# Nanobody mutations against a DUF7832 domain-containing protein

The target is a DUF7832 domain-containing protein from Bacteroidota.

Target sequence: MKKYDDASWHYGGDFPPGLPQINGATHIGIFLTWFIENNLLSGEQLEDFEDDIQNVKNRTLTGSEYLMRNCDGKLTSNDLNKTGNEFAKAYYEDGTKFAKAYKDYLGDYARLLNIRVVNNLLDQDTLYRIENSWNNYDLLKTRIDERFEQWKEFKKKK

Starting nanobody, numbered sequentially along the chain: EVQLVESGGGLVQPGGSLRLSCAASGFTITDYFMSWVRQAPGKGLEWIGVIISEYIKHYNPSLKSLVTISRDNSKNTLYLQMNSLRAEDTATYYCARTDADKYYGDISYMDIWGQGTTVTVSS

Predicted starting complex, target first:
């Protein structure tokens, strides 16, 4: 089993004082929302959490709320189907062949949301203060769509 | 066989810099938390920091200005860059692995350790 990210890795470390813990999940939740909309969740997630999945698709529940409520704040390989895991391993992880050819998810996230970079590290104050909004999701969705298409072509050339 | 091997230690003058390496074999470092820990002569273990990703790292606040952790995933290797070294930074430096299901800042959860590499900061 692979764990791609965990909200507690963020709020349990150098986290801005006074921010709610769910702010450590915003970037994870946005990524997960895209998977929900593209039917890339595992059979267990679909079976166990059908109502909440529909609430995310209807935009009455955010992906970060779904993650904290139904995934214990963790994004793991058990949450995604086969295609979802292949894509996440290529795009969510830094330093992969795909990420080197195009970019990884946090790189795209930071660029599109104008997160400050200091010495090649994301500024944690700006990172964890990104608004958990559908406008921000829609911006990231466009880029994730592009990366998914690029990834499908990338794996054919292997 | 799961193994961590540190290298790069030695004698360095105060104010100097040194880069330590930790080569991992038998597992993929990106599947775990990879940390640096040090032990000064006659002292307990002191957690230095952890790398979560290229963009996300956590450090012991008292050491944050002295150190930078990095990794090269293609070489399965962890690094510790140390700058502006002081005599009190003389220690044996270890890299260690923690299961990603455990808290990375708790040394008791580190299940695989290297043999350590000794850094001596002396005039």
């Amino acid at each position: 089993m692979k764990k791609y990210d965990d909200a507690s890795w963020h709020y349990g470390g150098d986290f801005p004082p006074g921010l709610p813990q769910i702010n450590g999940a915003t970037h994870i939740g946005i990524f997960l929302t895209w998977f929900i909309e593209n039917n890339l969740l595992s059979g267990e997630q679909l079976e166990d959490f059908e109502d909440d999945i529909q609430n995310v698709k209807n935009r009455t529940l955010t992906g970060s709320e779904y993650l904290m409520r139904n995934c214990d704040g963790k994004l793991t390989s058990n949450d995604l189907n086969k295609t979802g895991n292949e894509f996440a391993k290529a795009y969510y992880e830094d330093g992969t062949k795909f990420a080197k050819a195009y970019k990884d998810y946090l790189g795209d996230y930071a660029r599109l949301l104008n997160i400050r970079v200091v010495n090649n590290l994301l500024d944690q104050d700006t990172l964890y203060r990104i608004e958990n909004s559908w406008n921000n999701y829609d911006l990231l969705k466009t880029r994730i769509d592009e990366r998914f298409e690029q990834w499908k072509e990338f794996k054919k050339k292997k | 066989e799961v193994q961590l091997v540190e290298s790069g230690g030695g004698l360095v003058q105060p104010g100097g810099s040194l880069r330590l390496s930790c080569a991992a074999s038998g597992f993929t470092i990106t599947d775990y938390f990879m940390s640096w820990v040090r032990q000064a002569p006659g002292k307990g273990l002191e957690w230095i920091g952890v790398i979560i990703s290229e963009y996300i790292k956590h450090y012991n606040p008292s050491l944050k200005s002295l150190v930078t952790i990095s990794r090269d995933n293609s070489k399965n290797t962890l690094y510790l860059q140390m700058n502006s070294l002081r005599a009190e930074d003389t220690a044996t430096y270890y890299c260690a692995r923690t299961d990603a299901d455990k808290y990375y800042g708790d040394i008791s959860y580190m299940d695989i350790w290297g043999q350590g590499t000794t850094v001596t900061v002396s005039s």

All structures and changes in binding described here are computed predictions, not measurements.

## Y to R at position 55

Q: In the binder's CDR2, Y55 hydrogen-bonds to target D104 and rests against D104, L106, G107 and L122. True or false: a candidate with R here binds about as well as the starting baseline?

A: False; it is predicted to bind better and becomes the baseline. R55 forms a salt bridge with target D104, hydrogen bonds with N120 and a backbone pairing with L122, although binder T30 and D31 lose their contacts with target K2. A long, positive side chain probably suits this acidic and polar spot.

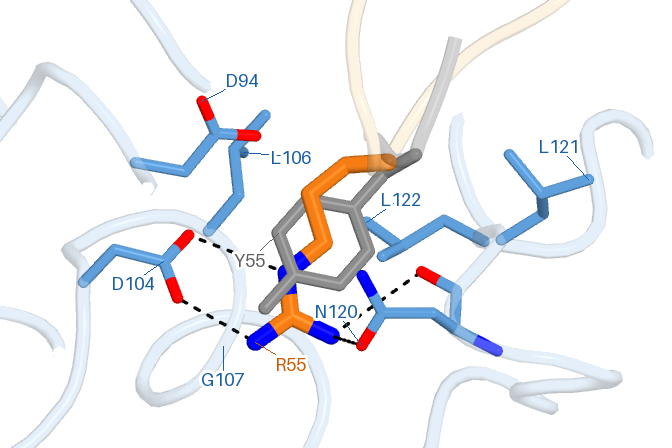
Y to R at position 55, with the old side chain gray, the new one orange and target residues blue, including D104, N120 and L122. Each close-up shows one of several predicted models, with close polar atoms joined by dashes; the text counts only contacts that most of the models share.

## A to K at position 100

Q: Binder A100, in CDR3, only grazes target K3 and W9. Where does a candidate with K here land relative to the baseline?

A: Above it in predicted binding, so the mutation is kept. K100 lies against target W9 and makes a backbone hydrogen bond to it, while binder Y103 meets target G12. Lysine's long carbon chain likely covers the tryptophan ring better than alanine's methyl group.

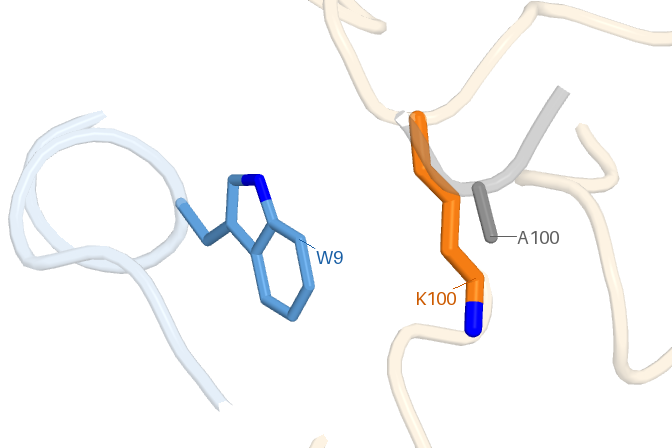
A to K at position 100, beside target W9.

## I to Y at position 56

Q: Binder I56, in CDR2, nestles against target H10, L106 and L127. Is a candidate with Y here a stronger binder than the baseline?

A: No, it is predicted to be weaker, and I56 stays. Y56 gains a hydrogen bond to target D5 and still touches H10 and L106, but loses L127. A bulky, polar ring may fit poorly between these leucines.

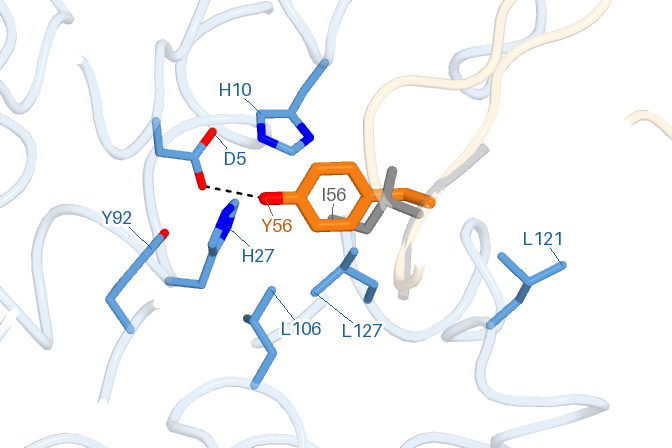
I to Y at position 56, among target D5, H10, L106 and L127.

## E to S at position 54

Q: Binder E54, in CDR2, touches target D94 and hydrogen-bonds to it through the backbone. Would S tighten or loosen the grip?

A: Likely neither, by prediction, so E54 remains. S54 hydrogen-bonds to target D94 and, through its backbone, to N120. Removing a negative charge beside an aspartate seems to bring little net benefit.

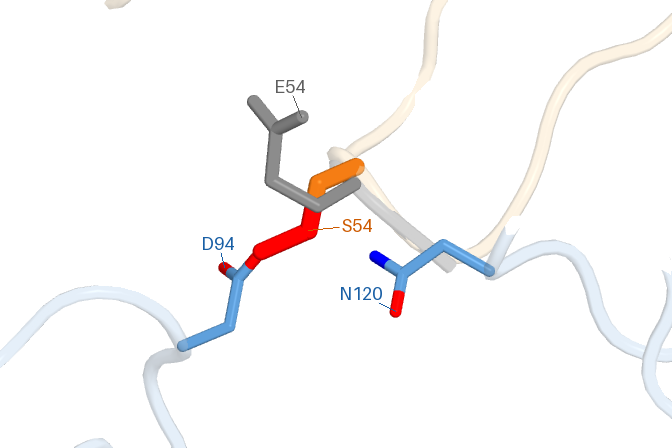
E to S at position 54, near target D94 and N120.

## Y to F at position 104

Q: Binder Y104, in CDR3, leans on target W9 and hydrogen-bonds to its backbone. Would F make a stronger or a weaker candidate?

A: Weaker, the prediction suggests, and Y104 stays. F104 contacts target W9 and G12, but the hydrogen bond is gone. Since phenylalanine lacks only the hydroxyl, that group probably helps anchor the ring.

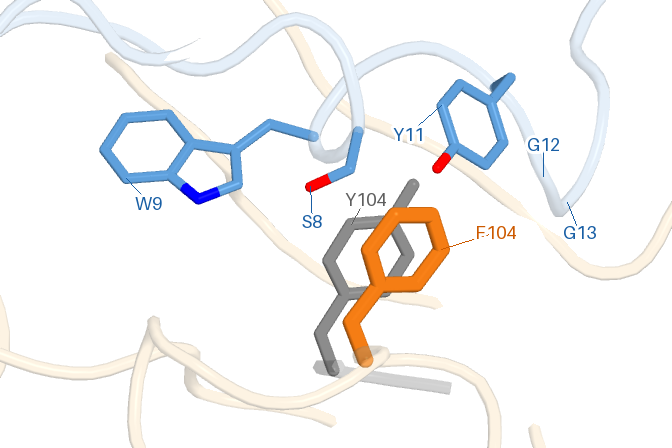
Y to F at position 104, alongside target W9, G12 and G13.

## Y to Q at position 59

Q: Binder Y59, in CDR2, holds target D14 through backbone hydrogen bonds. In what direction, if any, would Q move binding?

A: Predicted binding stays put, as does the baseline. Q59 makes the same bonds, which need no particular side chain.

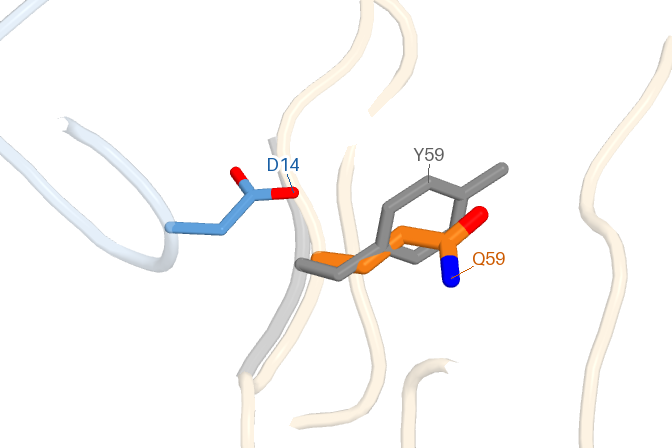
Y to Q at position 59, beside target D14.

## H to S at position 58

Q: Binder H58, in CDR2, sits against target H10 and Y128 and hydrogen-bonds to D14 and Y128. True or false: a candidate with S here and the baseline bind about equally?

A: True, as computed, and H58 is retained. S58 keeps only the bond to target D14, which suggests that the ring's other contacts add little overall.

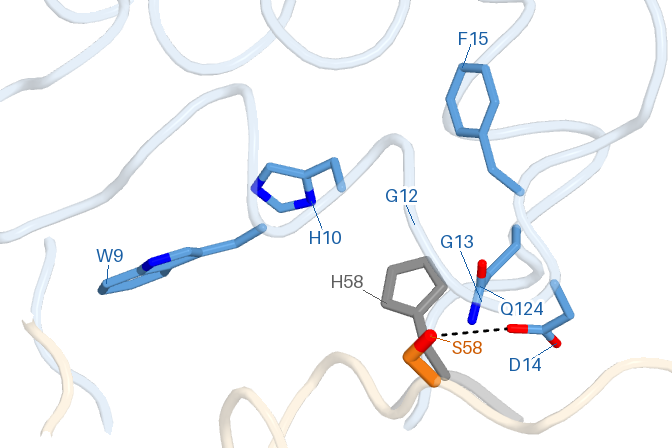
H to S at position 58, near target H10, D14 and Q124.

## K to S at position 57

Q: Binder K57, in CDR2, touches target L121, and its backbone hydrogen-bonds to target Q124. Where does a candidate with S here stand against the baseline?

A: Its predicted binding is higher, and the mutation is carried forward. S57 keeps both contacts. Binder Y59 settles against target D14 as binder P61 leaves it, and binder R55 loses its bond to the backbone of target N120. These shifts do not clearly explain the gain; a short side chain may simply fit more easily.

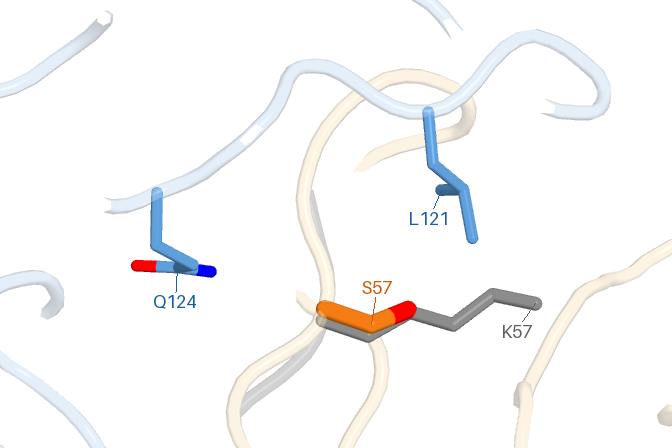
K to S at position 57, with target L121 and Q124.

## I to V at position 56

Q: Binder I56 now rests on target L106 and L127. Does V make a stronger binder than the baseline?

A: No, the two are predicted to be equivalent, and I56 stays. V56 only brushes those leucines and target H10, L121 and Y128. Given the tyrosine result, this site seems to tolerate a slightly smaller aliphatic group more readily than a large ring.

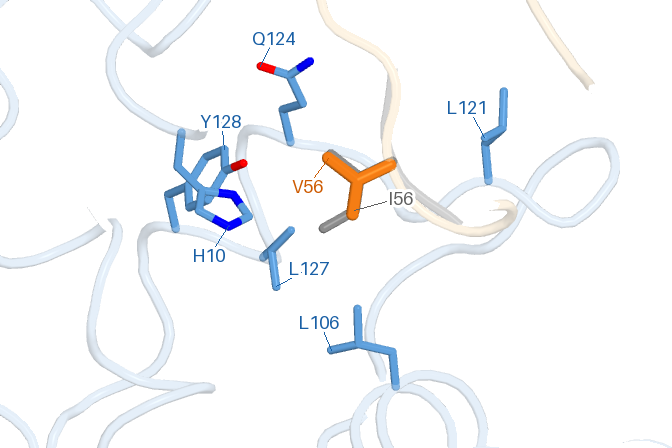
I to V at position 56, among target H10, L106, L127 and Y128.

## S to H at position 53

Q: Binder S53, in CDR2, makes only glancing contact with target D94 and L106. Would H tighten or loosen the hold?

A: Probably neither, as modelled, so S53 remains. H53 presses against both residues, and binder R55 gains contact with target D104 and G107. Binder E54, however, comes close to the negative charge of target D104, which may offset the added packing.

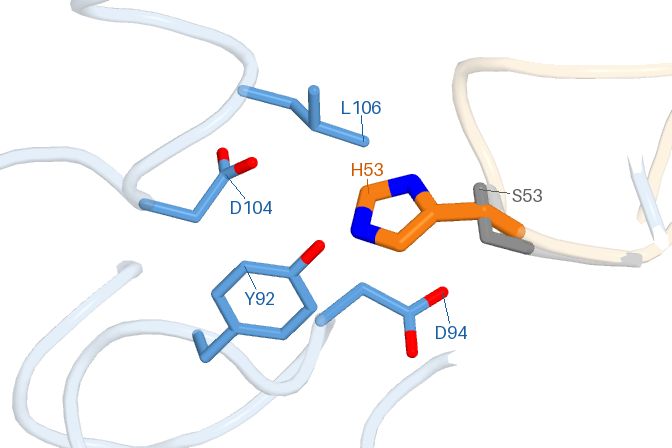
S to H at position 53, near target D94, D104 and L106.

## Y to D at position 103

Q: Binder Y103, in CDR3, skims target G12 and G13. Would a candidate with D here bind more strongly or more weakly?

A: Neither; it appears equivalent in the prediction and is set aside. D103 has no lasting contact with the target, so this position is probably peripheral.

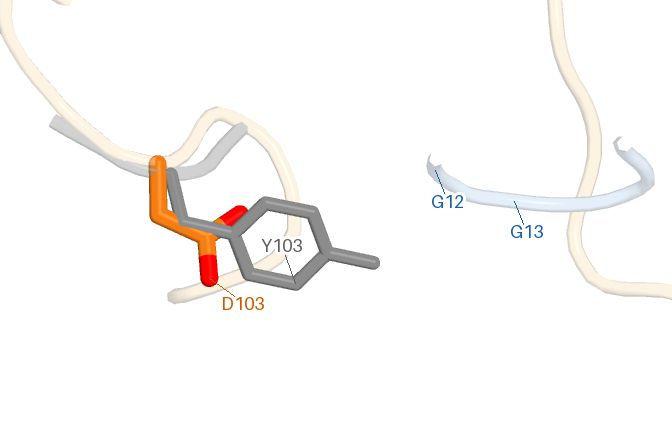
Y to D at position 103, with target G12 and G13.

## E to N at position 54

Q: Binder E54 lies against the similarly charged target D94, with backbone hydrogen bonds to D94 and N120. Which way, if any, would N shift binding?

A: No shift is predicted, and E54 stays. N54 removes the charge repulsion and adds a hydrogen bond to target D94, but loses the one to N120. As with serine, a neutral side chain offers no clear advantage.

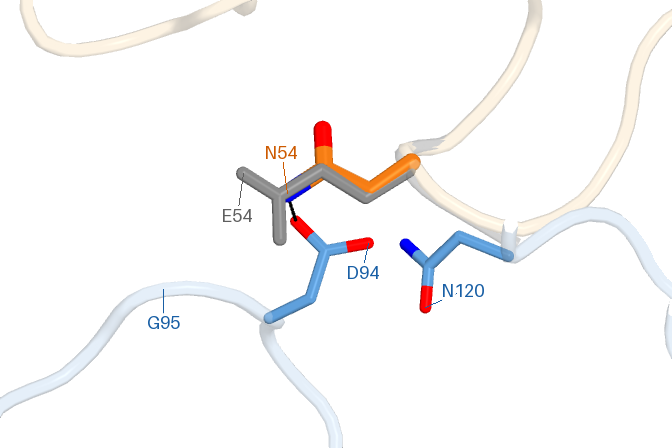
E to N at position 54, near target D94, G95 and N120.

## Y to R at position 59

Q: Binder Y59 now lies against target D14 as well as bonding to it through the backbone. True or false: a candidate with R here roughly matches the baseline?

A: True, in predicted binding, so Y59 remains. R59 gains a salt bridge with target D14 but gives up one of its backbone bonds. Binder W47 and S57 also lose contact with target G13 and L121, respectively, so gains and losses may cancel.

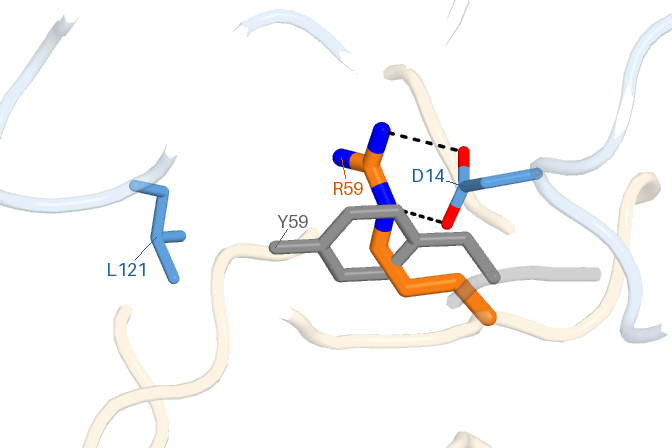
Y to R at position 59, with target D14 and L121.

## Y to N at position 59

Q: With binder Y59 still touching and bonded to target D14, where does a candidate with N here fall relative to the baseline?

A: On par in computed binding, and the baseline holds. N59 keeps the backbone bonds without the packing. Every residue tried here keeps a backbone bond to target D14, which may explain the tolerance.

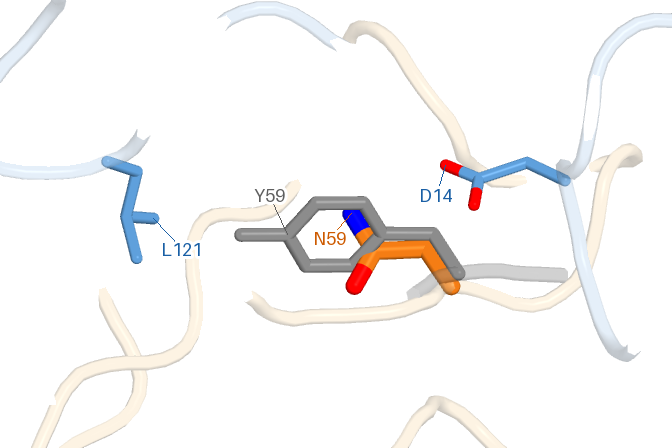
Y to N at position 59, with target D14 and L121.

## S to M at position 57

Q: Binder S57 contacts target L121 and bonds through its backbone to target Q124. Is a candidate with M here a stronger binder than the baseline?

A: No, it is expected to be weaker, and S57 stays. M57 makes the same contacts, so they do not explain the loss. Binder P61 returns to target D14, as with lysine. Both long side chains trail serine, suggesting that size matters more than charge.

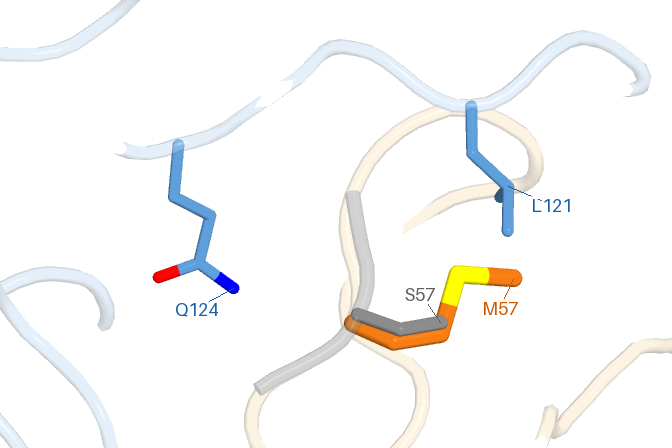
S to M at position 57, with target L121 and Q124.

## The final design and what the target wants

The best design combines Y to R at position 55, A to K at position 100 and K to S at position 57. It is predicted to bind far better than the start, and its interface is modelled with confidence.

Final sequence: EVQLVESGGGLVQPGGSLRLSCAASGFTITDYFMSWVRQAPGKGLEWIGVIISERISHYNPSLKSLVTISRDNSKNTLYLQMNSLRAEDTATYYCARTDKDKYYGDISYMDIWGQGTTVTVSS

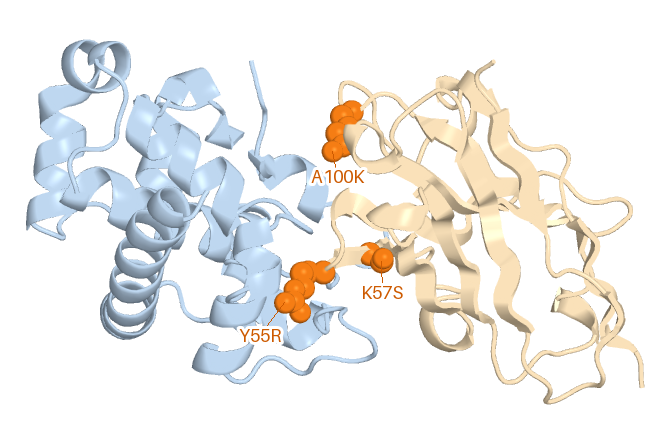
The final complex, with the target pale blue, the binder pale orange and the side chains that differ from the start as orange spheres.

The predictions favor an interface carried by CDR2 and CDR3. In CDR2, they favor arginine at 55 to pair with target D104 and N120, a compact aliphatic residue at 56 against target L106 and L127, and a small residue at 57. In CDR3, they favor lysine's long chain at 100 against target W9, and tyrosine at 104 with its hydroxyl reaching the target backbone.

Binder F33 and I52 also contact target W9, and framework residues K64 and R71 form salt bridges with target D14 and D94, though no candidate tests them. Binder positions 53, 54, 58, 59 and 103 accept the mutations tried without a predicted gain. The predictions argue against a bulky ring at 56, a long side chain at 57 and loss of the hydroxyl at 104.